Interviewer: The target is a MoaD/ThiS family protein from a Dehalococcoidia bacterium.

Target sequence: MLNAACVDSEGLVEKNVKVKLPLLLRKFAGGQEVVEVAGYDITECLGNLTAQFPGLRRWLFTKQGEVATYVRLFINRRQASVDAELKDGDELLILIAVSGG

Starting nanobody, numbered sequentially: QVQLVESGGGSVQAGGSLRLSCAASGYTLSRLVIGWFRQAPGKEREGVAALRIPYERTYYADSVKGRFTVSLDNAKNTVYLQMNSLKPEDTALYYCAAMRIATGRYLDPGYYDYWGQGTQVTVSA

Structure prediction before any mutation:
């Protein structure tokens, strides 16, 4: 069942996607590996994810509201931009690029 | 950081129209969600309309659908709220607000980071 709060005034239905979290971040989502989240595109999906799990916000977004540069995003195993449109049933994989720094 | 200035409020008879403006400074509107909120005396602040940039997707409260239209002028860094077929019930102080991270709660004032000072709209019978 789609989240009705995400339908815009033009009748576009937000997609329900499975978000797979990297191990480091699962503690901020109740220990869950996979969370179902609605969104039209990746950016909105991440916003909805962090609204549901506020502890993820500082890891995924800068203070300016941009997706942090160390975040890598994949739709169905293909790297995707933050503006990529989602389809129902897509799997969004979030990875954190760790530097030796 | 982001500063929002509303303008265009005033008095109008029922059935009339007004256009509110929300000019942003200190930040480009390219990725913000801009929301319009209103508060009548004795009532809670309520969401009226929102615009998600860059897709220009729009969201409206049921009470204003078909009468109000939100739009963007990128060159002027300004969002507009066109209010048509105004009713006395639309009388309120109208606020422009900005949300940095698009979250599917576009009419919920609790998700907005920056607020303007408000502009008064008065609709007489």

Every structure and every verdict on binding here comes from prediction, not measurement.

How does a mutant with R52K and T103D fare?

Designer: It is far less likely to bind than the starting design, by the model. The binder's Arg52 forms salt bridges with target Asp41 and Glu44, and its Thr103 rests against target Gly47. The mutant cannot be placed reliably. Lysine may fail to reproduce those bridges, or the nearby acids may repel the new aspartate.

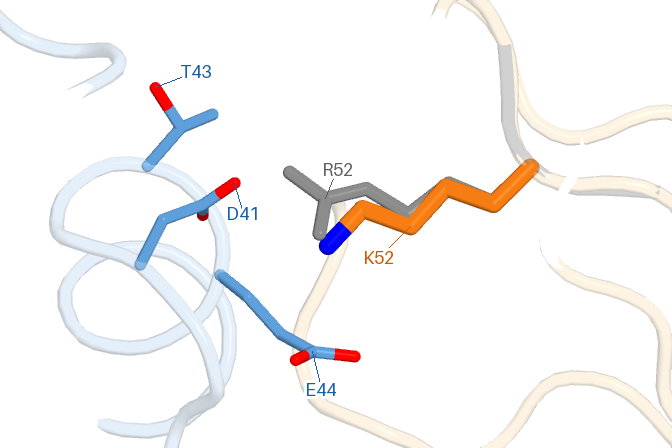
R52K overlaid on the parent's pose, with the old side chain gray, the new one orange, and target Asp41, Thr43 and Glu44 blue. Only one of the repeated predictions is pictured each time, with dashes for its possible hydrogen bonds; the discussion ignores those that don't recur across predictions.

Interviewer: What about Y55W, in CDR2?

Designer: The modelled interface is essentially unchanged, so the starting design remains the parent. Tyrosine lies against target Asp41 and hydrogen-bonds to it and to the Asp83 backbone. Tryptophan leans on Asp83 instead, apparently an even trade.

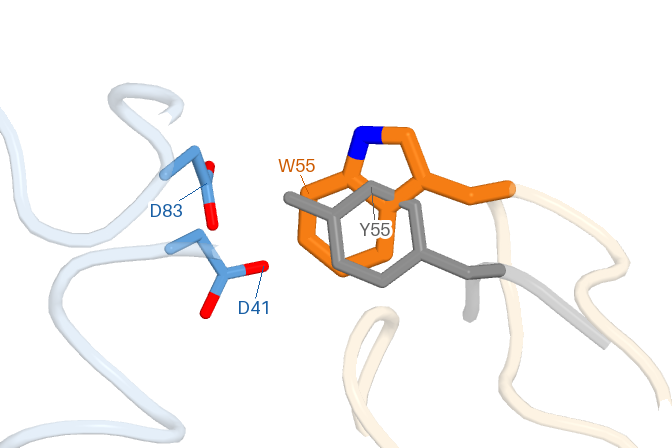
Y55W beside target Asp41 and Asp83.

Interviewer: And I101S with A102Y, in CDR3?

Designer: That mutant underperforms badly in silico. In the parent, Ile101 nestles against target Arg57, Phe61 and Gly65, while Ala102 grazes the target helix from Thr43 to Asn48. No dependable pose emerges for the mutant. Serine probably sacrifices hydrophobic contact, and tyrosine may crowd the helix.

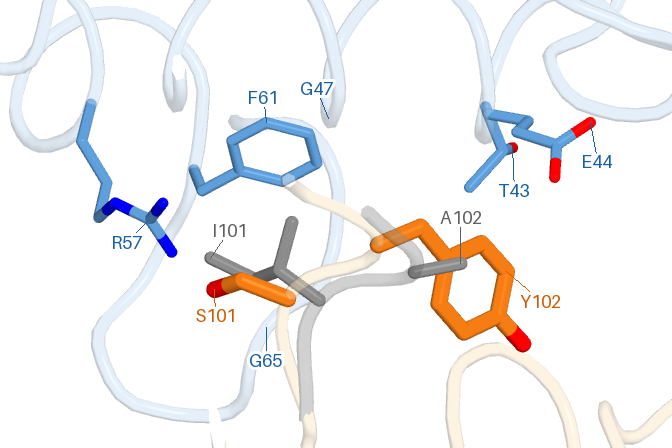
I101S and A102Y overlaid on the parent's pose, near target Thr43, Glu44, Arg57 and Phe61.

Interviewer: What do T58K and R100I do?

Designer: The modelled interface improves, and this becomes the parent. In CDR2, Thr58 only brushes target Asp8 and Ser9, whereas Lys58 hydrogen-bonds to Ser9 through its backbone. In CDR3, Arg100 touches target Gln64 and bonds to the Lys63 backbone, while Ile100 sits against Gly65. Either the backbone pairing or the nonpolar contact could account for the gain.

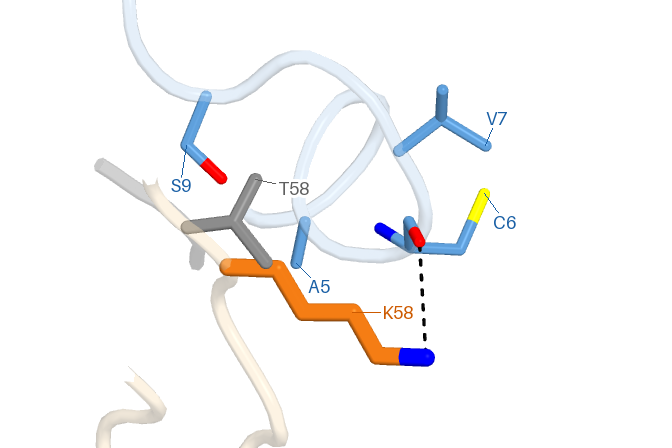
T58K beside target Ala5, Cys6, Val7 and Ser9.

Interviewer: How about R31Y with A102S?

Designer: By the model, it is less likely to bind. Arg31, in CDR1, has salt bridges to target Glu66 and Asp83, and tyrosine finds no lasting partner. Ser102 skims the helix as alanine does, and binder Thr103 gains a backbone hydrogen bond to target Asn48. The lost bridges may matter in this parent, but the mutations cannot be separated.

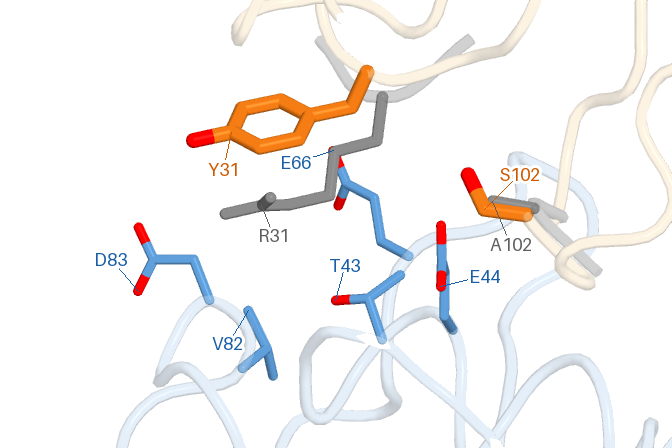
R31Y and A102S with target Thr43, Glu44, Glu66 and Asp83.

Interviewer: And A102P with G104S?

Designer: This pair outperforms the parent in silico and is carried forward. Both original residues make only glancing contact. Now Pro102 presses against target Thr43, and Ser104 hydrogen-bonds to target Glu14 and Asn48, reaching Asn48 with its backbone too. Binder Arg57 also meets target Leu12. Proline may stiffen CDR3 while the serine hydroxyl anchors it, though their shares are unknown.

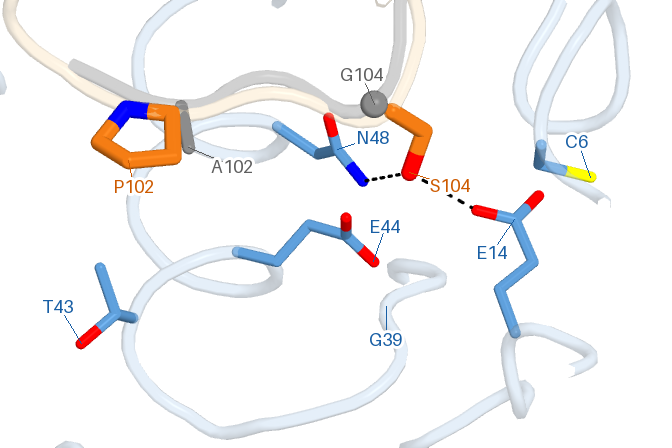
A102P and G104S near target Glu14, Thr43, Glu44 and Asn48.

Interviewer: What happens with D113F, late in CDR3?

Designer: It performs about the same in silico and is not kept. Aspartate's salt bridge to target Arg57 disappears, and phenylalanine makes no consistent contact. Binder Thr103 shifts from target Gly47 to Asn48. The bridge looks dispensable.

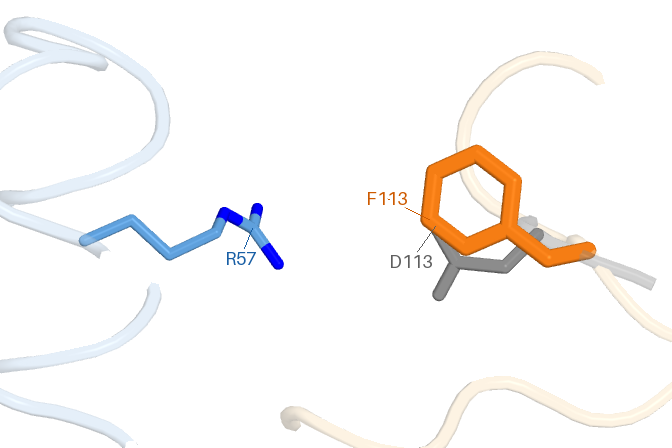
D113F beside target Arg57.

Interviewer: And P54R, in CDR2?

Designer: The mutant is more likely to bind, by the model, and becomes the parent. Proline has no stable partner, but arginine lies along target Asp83 and forms a salt bridge with it. Binder Tyr55 moves from Asp83 to target Tyr40 and Asp41, hydrogen-bonding to the latter, while binder Arg57 leaves target Leu12. A positive charge seems to suit this acidic patch.

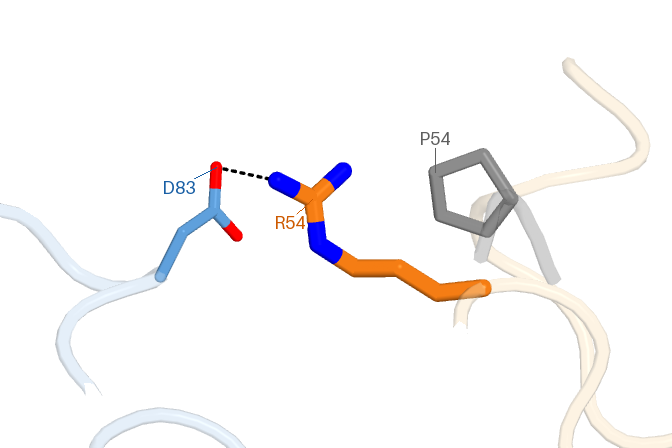
P54R beside target Asp83.

Interviewer: What about R31S with T103A?

Designer: The modelled interface deteriorates. Binder Arg31 now only grazes target Glu66, and serine has no regular contact. Ala103 touches target Gly47 and Asn48 just as threonine does, so the local contacts explain little. The losses appear in CDR2, where Arg57 gives up its bonds to target Asp8 and Leu12, and Lys58 its backbone pairing with target Ser9.

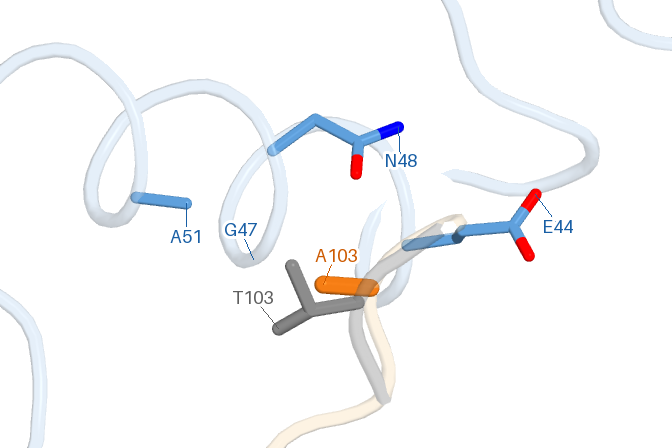
T103A with target Glu44, Gly47, Asn48 and Ala51.

Interviewer: And R31L with R57K?

Designer: It is about as likely to bind, by the model, so the parent stays. Leu31 loses arginine's faint contact with target Glu66. Binder Arg57 bridges to target Asp8, touches Tyr40 and bonds to the Leu12 backbone; lysine instead bridges to Glu10 and lies against Leu12. Binder Tyr55 and Ser104 gain contacts while Lys58 and Tyr59 lose some, which may balance out.

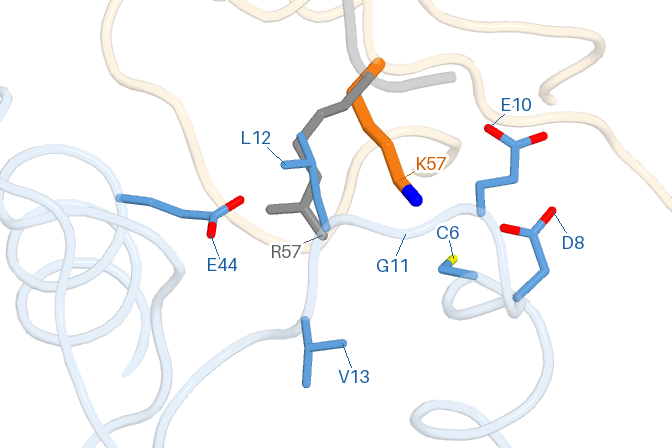
R57K among target Asp8, Glu10, Gly11 and Leu12.

Interviewer: How does S104G with L107Y do?

Designer: It underperforms by a wide margin in silico. Gly104 retains the backbone bond to target Asn48, but loses serine's side-chain bonds to Glu14 and Asn48 and its contact with Cys6. Neither leucine nor tyrosine at binder position 107 engages the target consistently. The missing hydroxyl is therefore the likelier cause, though it is not isolated.

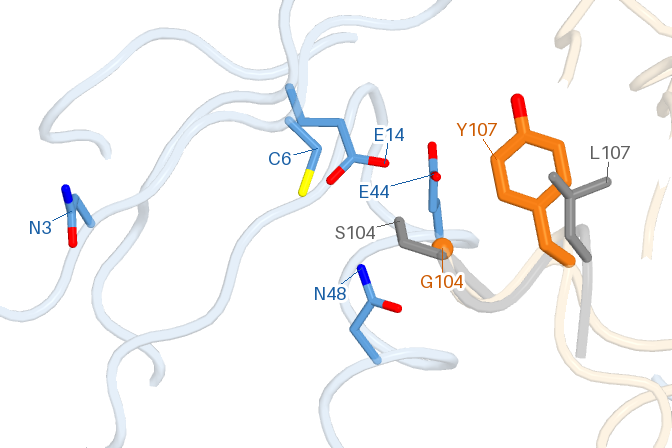
S104G and L107Y with target Cys6, Glu14, Glu44 and Asn48.

Interviewer: What does D113W do?

Designer: It makes the nanobody less likely to bind, by the model. Tryptophan lies against target Arg57 in place of the salt bridge, and binder Ile101 loses its contact with that arginine. Separately, the binder's own Arg57 loses contacts with target Asp8 and Leu12. Since phenylalanine is tolerated here, disruption by the larger ring is a better guess than the lost charge.

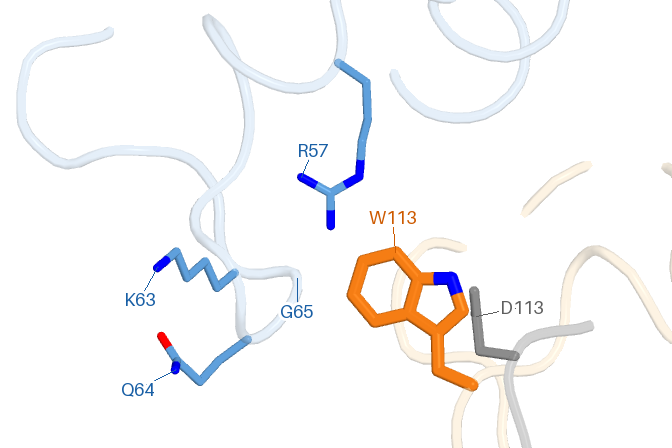
D113W near target Arg57, Lys63, Gln64 and Gly65.

Interviewer: And R57S in the binder?

Designer: The modelled interface improves, giving a new parent. Arginine's links to target Asp8 and Tyr40 go, the pose shifts, and serine settles against target Gly11 and Leu12. Binder Tyr55 reaches Leu12 too, and Ser104 adds a hydrogen bond to target Glu44, although binder residues 58 to 60 lose contacts with target Asp8 and Ser9. A small side chain seems to allow a better fit against this loop.

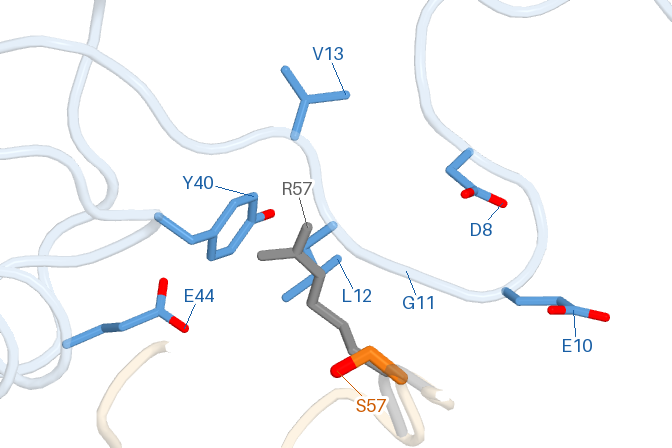
R57S among target Asp8, Gly11, Leu12 and Tyr40.

Interviewer: What about R31K?

Designer: It ties with the parent in silico and is set aside. Arginine here just brushes target Asp83, whereas lysine makes a salt bridge with Glu66. That bridge appears to add little.

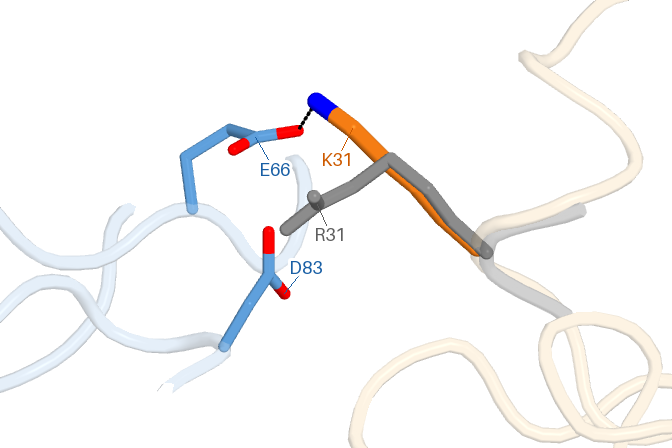
R31K with target Glu66 and Asp83.

Interviewer: And R52Q with S57T?

Designer: The modelled interface deteriorates sharply. Gln52 loses arginine's salt bridge to target Asp41 and finds no substitute, while Thr57 holds target Leu12 but not Gly11. Binder Arg54 picks up a bridge to Asp41 without rescuing the mutant. Losing Arg52 is the main suspect, though threonine may contribute.

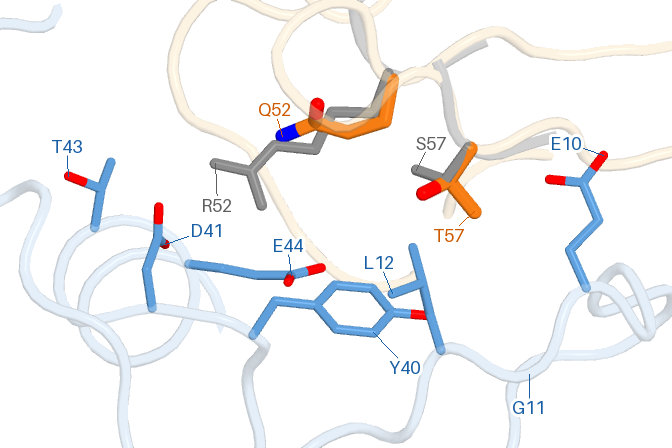
R52Q and S57T near target Gly11, Leu12, Asp41 and Glu44.

Interviewer: What does R52H do alone?

Designer: By the model, that mutant is much less likely to bind. Histidine, shorter and mostly uncharged, drops the bridge to target Asp41 and makes no persistent contact. A new bridge from binder Arg31 to target Glu66 does not compensate. This single mutation isolates the importance of Arg52.

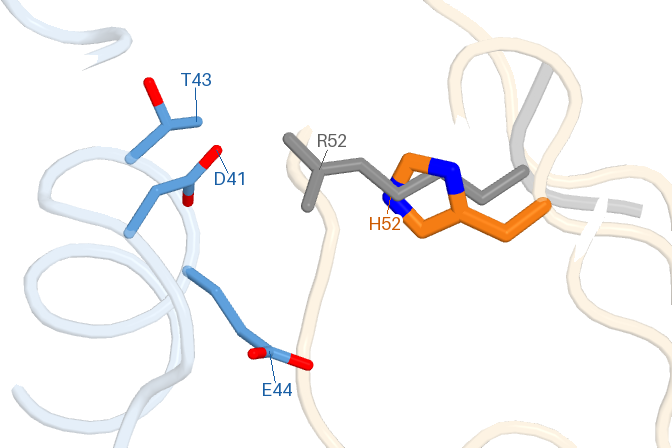
R52H beside target Asp41, Thr43 and Glu44.

Interviewer: How about S57R with S104G?

Designer: It underperforms heavily in silico. The pose shifts, with binder Arg57 trading serine's contacts at target Gly11 and Leu12 for Tyr40 and salt bridges to Asp8 and Glu44. Gly104 merely skims target Glu14, Glu44 and Asn48, where serine forms hydrogen bonds. Both mutations reverse earlier changes that were kept, and both plausibly cost something.

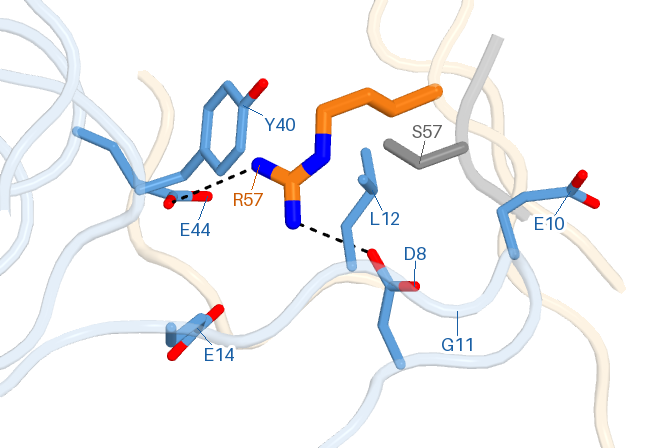
S57R among target Asp8, Gly11, Leu12, Tyr40 and Glu44.

Interviewer: And M99Q with D108E?

Designer: The modelled interface holds level, so the parent stays. Neither CDR3 position has a lasting target contact before or after. Elsewhere, binder Arg31 and Tyr59 gain bonds to target Glu66 and Leu12, while Ser104 loses its bond to target Glu44.

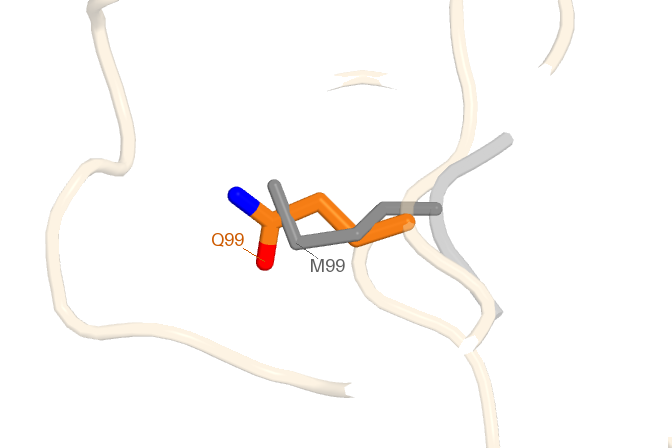
M99Q, with no target residue close enough to be drawn.

Interviewer: Which design comes out best overall?

Designer: The one carrying P54R, R57S, T58K, R100I, A102P and G104S. It far outperforms the starting design in silico, and its interface is predicted with confidence.

Its sequence: QVQLVESGGGSVQAGGSLRLSCAASGYTLSRLVIGWFRQAPGKEREGVAALRIRYESKYYADSVKGRFTVSLDNAKNTVYLQMNSLKPEDTALYYCAAMIIPTSRYLDPGYYDYWGQGTQVTVSA

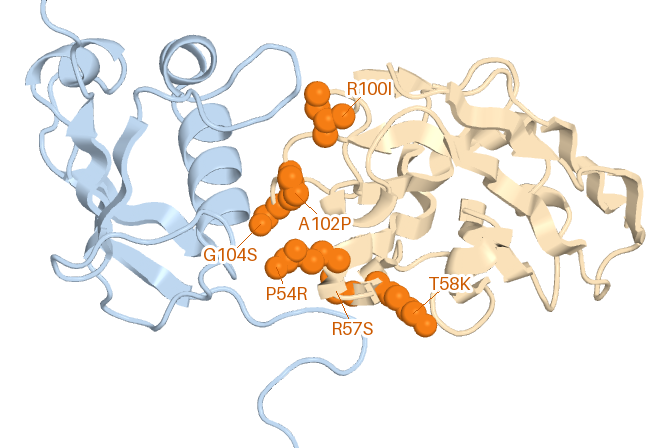
The final complex, with the target pale blue, the binder pale orange and side chains that differ from the start as orange spheres.

Interviewer: So what does this target want from a binder?

Designer: In CDR2, the predictions favor arginines at 52 and 54, facing target Asp41 and Asp83. They also favor an aromatic residue at 55 and a small serine at 57, against target Gly11 and Leu12.

In CDR3, they favor hydrophobic Ile101 against target Arg57, Phe61 and Gly65, compact Pro102 and Thr103 along the helix, and hydroxyls for its polar face: Ser104 for target Glu44, Asn48 and nearby Glu14, and Tyr106 for Glu44. The evidence for binder positions 101 to 104, as for Lys58 and Ile100, comes from paired mutations, and Tyr106 rests on its contact alone.

The predictions argue against replacing binder Arg52 or putting tryptophan at 113 and, less directly, against serine at 101 or glycine at 104. Nor do they reward every salt bridge: adding one at 31 or removing one at 113 can leave the outcome unchanged, and at binder position 57 the design does better without one.